# Mutating a nanobody against Cyperoideae NADH dehydrogenase

Target, NADH dehydrogenase from Cyperoideae: MAWRGNLSKGIKELRFLFCQTSPASSQTRDFVIKNYADLKTKNPKLPILIRECSGVEPQIWARYDMGVERCVRLDGLTAEQINAKLEEMAKAG

Starting nanobody (both chains numbered sequentially): DVQLVESGGGLVQPGGSLRLSCAASESISSDIPMAWYRQGPGEQRELVAVIFGTSLAIYADSVKGRFTISRDNAKNMVYLLMSNLRPEDTAVYYCNRDGLEPWGQGTQVTVSS

Here is the predicted structure of the unmutated complex.
Amino acid sequence: MAWRGNLSKGIKELRFLFCQTSPASSQTRDFVIKNYADLKTKNPKLPILIRECSGVEPQIWARYDMGVERCVRLDGLTAEQINAKLEEMAKAG
Amino acid sequence: DVQLVESGGGLVQPGGSLRLSCAASESISSDIPMAWYRQGPGEQRELVAVIFGTSLAIYADSVKGRFTISRDNAKNMVYLLMSNLRPEDTAVYYCNRDGLEPWGQGTQVTVSS
Repeated sequence: MAWRGNLSKGIKELRFLFCQTSPASSQTRDFVIKNYADLKTKNPKLPILIRECSGVEPQIWARYDMGVERCVRLDGLTAEQINAKLEEMAKAG
Repeated sequence: DVQLVESGGGLVQPGGSLRLSCAASESISSDIPMAWYRQGPGEQRELVAVIFGTSLAIYADSVKGRFTISRDNAKNMVYLLMSNLRPEDTAVYYCNRDGLEPWGQGTQVTVSS
């Protein structure tokens, strides 16, 4: 995925939030398990934080230049749709 | 900067076991993925295992079923339990925060017949 190498050009910090046990977070957990290594390899200087909170709806936060932050909620999305949302976030910066 | 000190390496026979330890100089947030990497002679540093939060972990295919990563956030420790060691596991092993600088000095693991 060519766009993944460009994540750290706009995004200064990426943060995944999800519930460890809820079914609503299962696709987000699956995405993190399958993709974290590739994201780090392609963006070695990008902090990628993982927060597990009881009862939280799954979401991604991106911090950009000038302290701008954006949130994308991931409820009901498949891992493939989550990948597409991350691509959109990479291009928004 | 958080300093990470790896220990527990050594010389071991094939099939043997070792437990590596990583001590952090200050508290590490549970949000920060912690990882073990390794670098063999003349090779690039490669990801071995990552532990997220509580128990969610991933492993390189070459070590699945043989290695177990764990973390104890109350003690600022990360561990790598290595079993059924093979000569190709010979490397300097590094503990690291989210793949980011800085890197420690690592601990040497040598598996030789």

All structures and binding outcomes here are computer predictions, not measurements.

## Step 1: D31E and P33L

In the binder's CDR1, Asp31 forms a salt bridge with target Arg51 and a backbone hydrogen bond with Ile50, while Pro33 touches target Tyr36. What happens when both grow?

Result: Predicted affinity falls. The salt bridge and Tyr36 contact survive, but the pose shifts, losing the Ile50 bond and binder Asp98's hydrogen bonds to Tyr36 and Lys40. Either mutation could be responsible.

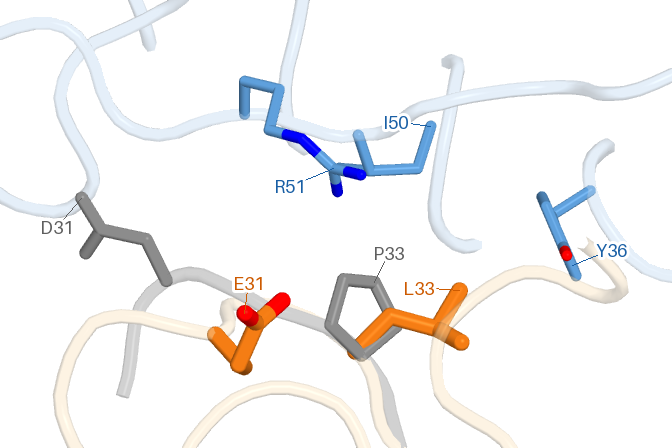
D31E and P33L by target Tyr36, Ile50 and Arg51, with the old binder overlaid on the new pose (old side chains gray, new orange, target blue). The close-ups each come from a single predicted structure, whose polar contacts are dashed; a bond that most other predictions lack is treated as absent in the text.

## Step 2: G53S and I58T

In CDR2, Gly53 grazes target Glu52 and Ile58 rests against target Ile33. How do hydroxyl groups fare here?

Result: Predicted affinity holds steady. Ser53 hydrogen-bonds to Glu52 and Thr58 still touches Ile33, for no net benefit.

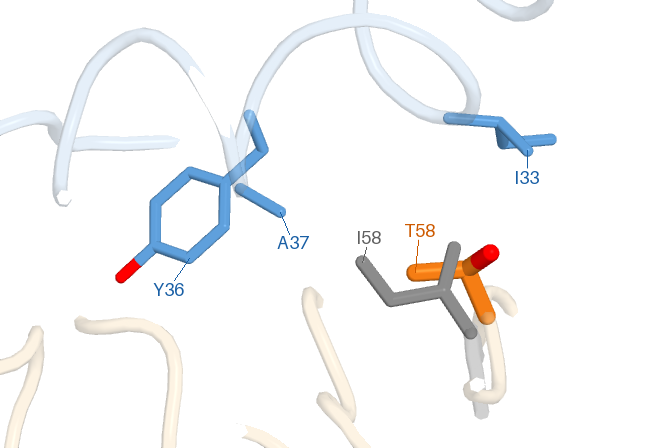
I58T near target Ile33, Tyr36 and Ala37.

## Step 3: D31E

What does lengthening Asp31, the partner of target Arg51 and Ile50, do alone?

Result: Predicted affinity is about the same. Glutamate keeps the same contacts, which points to P33L as the trouble in step 1.

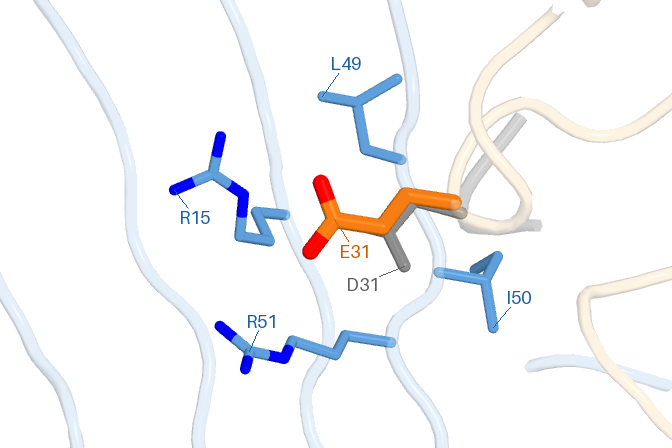
D31E near target Leu49, Ile50 and Arg51.

## Step 4: L100G

Leu100 in CDR3 lies against target Lys45 and Pro47. What if its side chain goes?

Result: Predicted affinity drops. Gly100 only brushes target Lys40 and Pro44, and binder Asp98 loses its packing with Ile48. Leucine probably anchors CDR3 against this target loop.

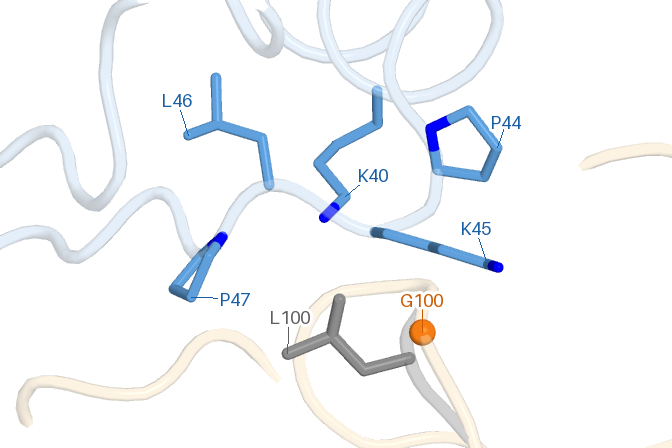
L100G near target Lys40, Lys45 and Pro47.

## Step 5: P33A

Binder Pro33 sits against target Tyr36. How does alanine compare?

Result: Predicted affinity falls. Ala33 still touches Tyr36, so the contacts offer no explanation. Proline's rigid ring may help shape CDR1.

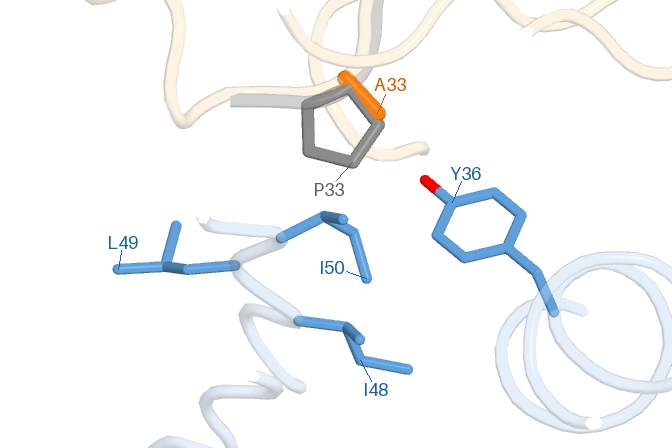
P33A near target Tyr36, Ile48 and Ile50.

## Step 6: I58W

Binder Ile58 meets Ile33 on a target helix. What does a large aromatic do here?

Result: Predicted affinity rises, and this becomes the current lead. Trp58 touches both Ile33 and Ala37, its broad ring likely covering more of the helix's nonpolar face.

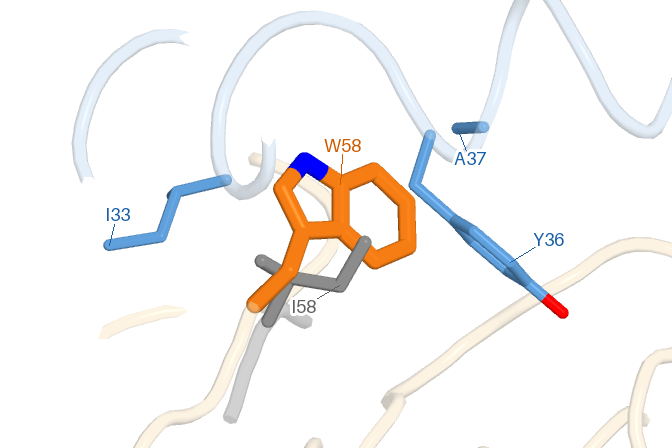
I58W near target Ile33, Tyr36 and Ala37.

## Step 7: D98S

Asp98 in CDR3 forms a salt bridge with target Lys40 and hydrogen bonds with Tyr36 and the Ile48 backbone. What changes with serine?

Result: Predicted affinity falls sharply. Only a backbone hydrogen bond to Lys40 remains. Short, neutral serine apparently cannot replace a carboxylate that links the target's helix and strand.

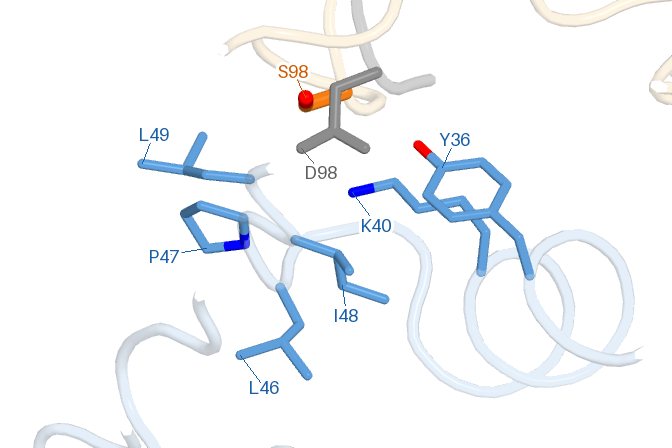
D98S near target Tyr36, Lys40 and Ile48.

## Step 8: V50F and L100A

Val50 in CDR2 touches target Tyr36, and Leu100 meets target Lys45 and Pro47. What if the first grows and the second shrinks?

Result: There is a large fall in predicted affinity. Phe50 still touches Tyr36, but Ala100 has no stable contact. That echoes step 4, though phenylalanine may share the blame.

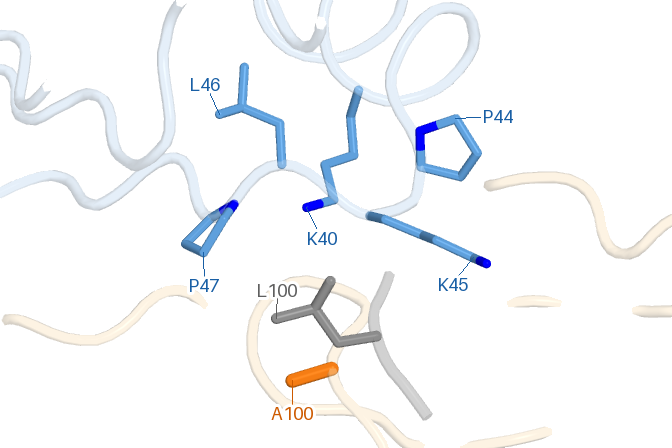
L100A near target Lys45 and Pro47.

## Step 9: G99D

Gly99 in CDR3 skims target Tyr36, Lys40 and Pro44. How does an acid fare near that lysine?

Result: Predicted affinity drops steeply. Asp99 forms no salt bridge and only grazes Pro44. Binder Asp98 trades packing with Ile48 for Lys40, and Leu100 loses Lys45, suggesting that glycine permits the loop shape its neighbors need.

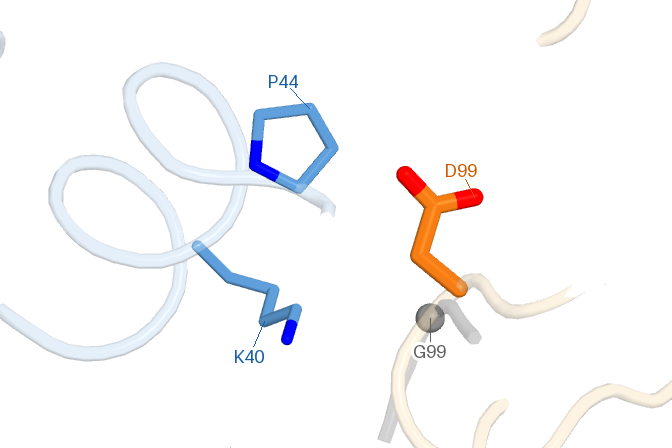
G99D near target Lys40 and Pro44.

## Step 10: L56K and L100N

Leu56 in CDR2 nestles among target Phe18, Arg29 and Ile33, while Leu100 meets target Lys45 and Pro47. What if both turn polar?

Result: Predicted affinity falls a long way. Lys56 keeps only Ile33, and Asn100 hardly reaches its partners. Both sites lose nonpolar packing, so either could account for the drop.

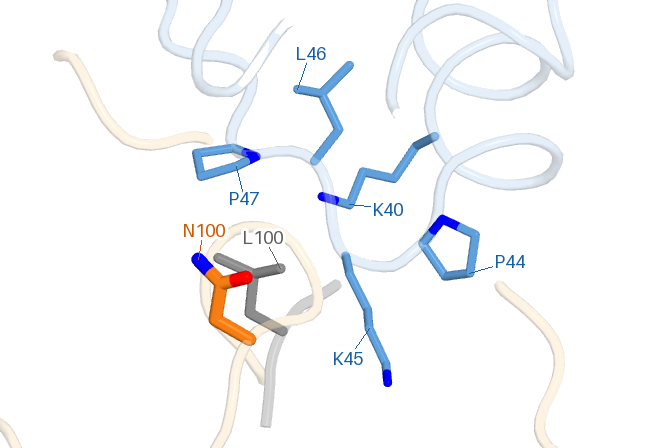
L100N near target Lys45 and Pro47.

## Step 11: P33L

What does replacing binder Pro33, next to target Tyr36, with leucine do alone?

Result: Down goes predicted affinity. Leu33 keeps Tyr36 and binder Ile32 gains contacts, but the pose shifts and Asp31 loses target Ile50 and Arg51. With both smaller and larger replacements faring worse, proline's shape seems to matter.

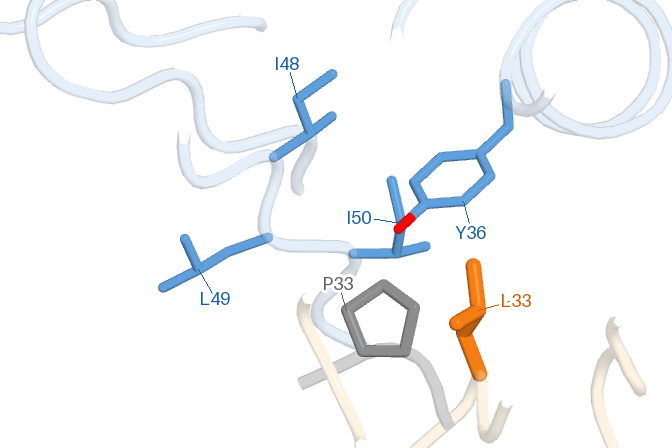
P33L near target Tyr36, Ile48 and Ile50.

## Step 12: L56D and G99W

Binder Leu56 touches target Phe18, Arg29 and Ile33, and Gly99 skims target Tyr36, Lys40 and Pro44. How do an acid and an aromatic fare, respectively?

Result: Predicted affinity falls heavily. Asp56 forms a salt bridge with Arg29, but loses Phe18 and sits near the like-charged target Glu52. Trp99 contacts Lys40 and Pro44, while Leu100 again loses Lys45. The two effects cannot be separated.

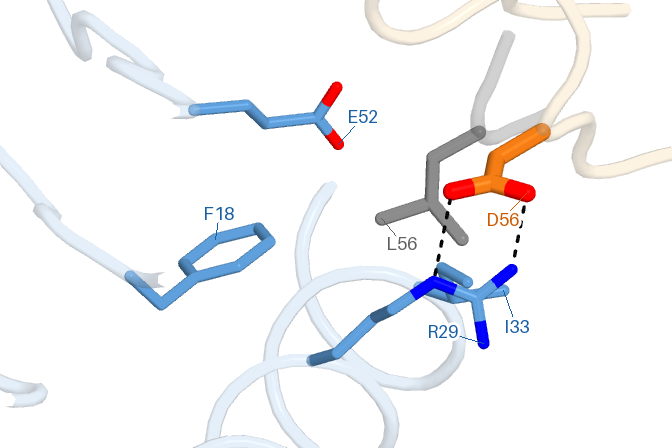
L56D near target Phe18, Arg29, Ile33 and Glu52.

## Step 13: D31L and F52L

Binder Asp31 pairs with target Arg51, and Phe52 in CDR2 sits among target Val32, Tyr36 and Ile50. What does leucine do at both?

Result: Predicted affinity rises, making this the current lead, with I58W retained. Leu31 gives up the salt bridge but keeps the Ile50 backbone bond and Arg51 packing. Leu52 keeps phenylalanine's partners, and binder Thr54 gains a hydrogen bond to target Glu52 as Ser55 loses its bond to Gln20. Neither mutation can be credited alone, but the salt bridge appears dispensable.

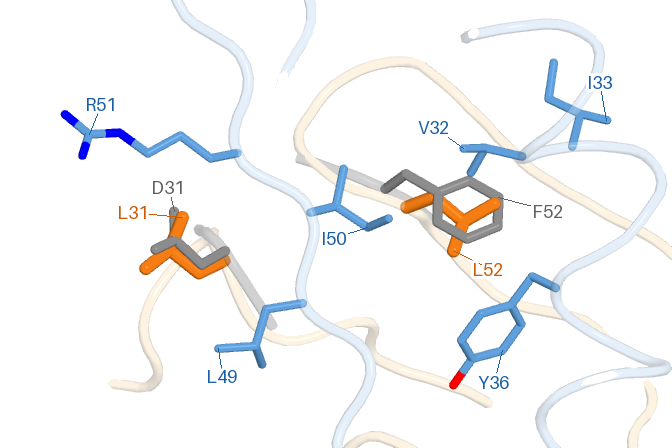
D31L and F52L near target Val32, Tyr36, Ile50 and Arg51.

## Step 14: L52H

Binder Leu52 faces target Val32, Tyr36 and Ile50. How does histidine compare?

Result: Predicted affinity plunges, although His52 touches the same residues. Phenylalanine fitted here, so the likely problem is polarity: burying histidine's nitrogens in a greasy pocket is costly.

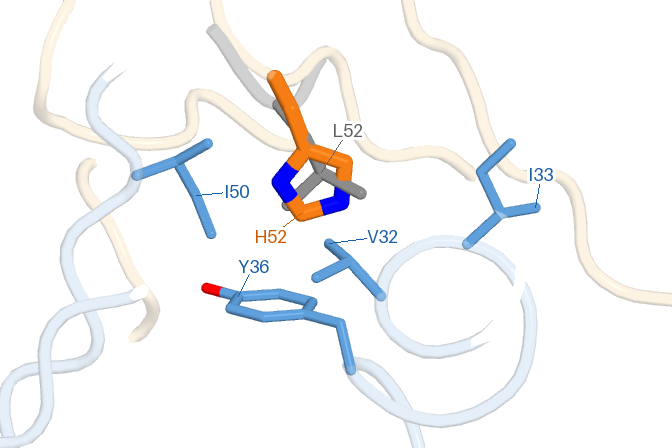
L52H near target Val32, Tyr36 and Ile50.

## Step 15: I32F

Ile32 in CDR1 makes only glancing contact with target Leu49. What does phenylalanine change?

Result: Predicted affinity climbs, and I32F joins the current lead. Phe32 settles against Leu49, binder Pro33 gains target Ile50, and Thr54 hydrogen-bonds to target Gln20. The larger ring probably reaches nonpolar surface that isoleucine left uncovered.

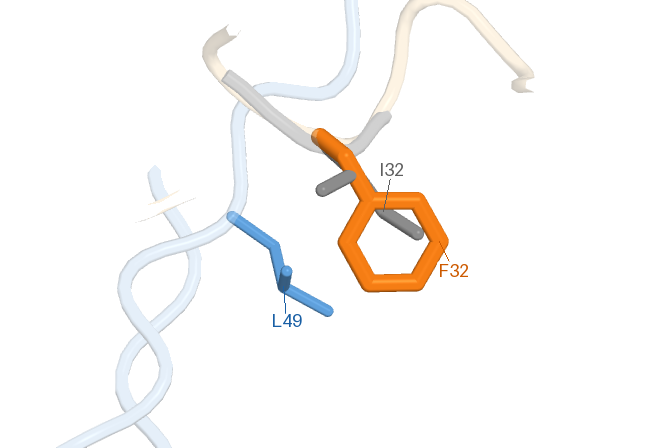
I32F near target Leu49.

## Step 16: L56V

Binder Leu56 spans target Phe18, Arg29 and Ile33. What about a shorter nonpolar side chain?

Result: Predicted affinity falls sharply. Val56 keeps only Ile33. Like lysine and aspartate, it loses Phe18, suggesting that this site needs leucine's reach as well as its nonpolar character.

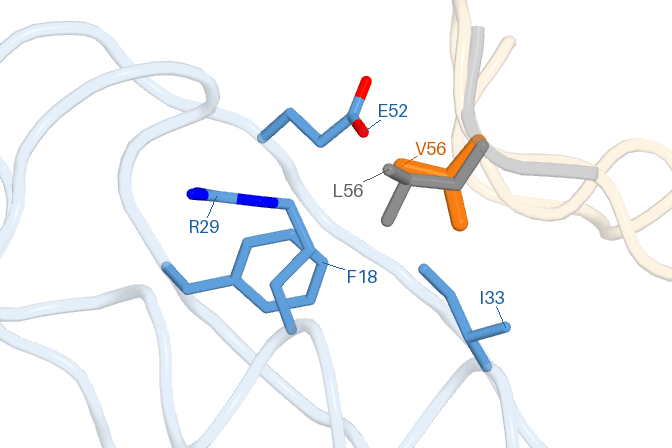
L56V near target Phe18, Arg29 and Ile33.

## What this target wants

The best design comes from step 15 and carries D31L, I32F, F52L and I58W. Its predicted affinity is far above the starting nanobody's, and its interface is modelled with confidence.

Final sequence: DVQLVESGGGLVQPGGSLRLSCAASESISSLFPMAWYRQGPGEQRELVAVILGTSLAWYADSVKGRFTISRDNAKNMVYLLMSNLRPEDTAVYYCNRDGLEPWGQGTQVTVSS

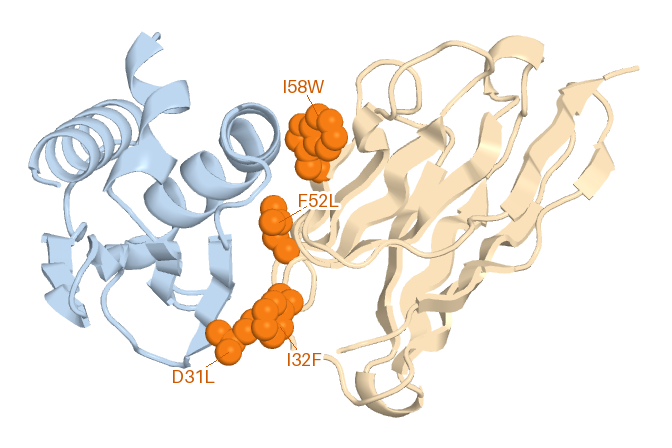
The final complex, with the target pale blue, the binder pale orange and mutated side chains as orange spheres.

The predictions favor well-fitted nonpolar side chains across most of the interface. On the binder, that means Leu52 against target Val32, Tyr36 and Ile50; Leu56 reaching Phe18, Arg29 and Ile33; and Leu100 against Lys45 and Pro47. Large aromatics suit binder positions 32 and 58, facing target Leu49 and Ala37.

The key polar anchor is binder Asp98, bonded to target Tyr36, Lys40 and Ile48. Position 31 bonds to target Ile50 through its backbone and appears not to need a charge. Binder Pro33 and Gly99 are best kept, probably for loop shape.

The predictions disfavor polar residues at binder positions 52, 56 and 100, shorter side chains at 56 and 100, and removing the acid at 98. An added hydrogen bond or salt bridge does not by itself guarantee higher predicted affinity.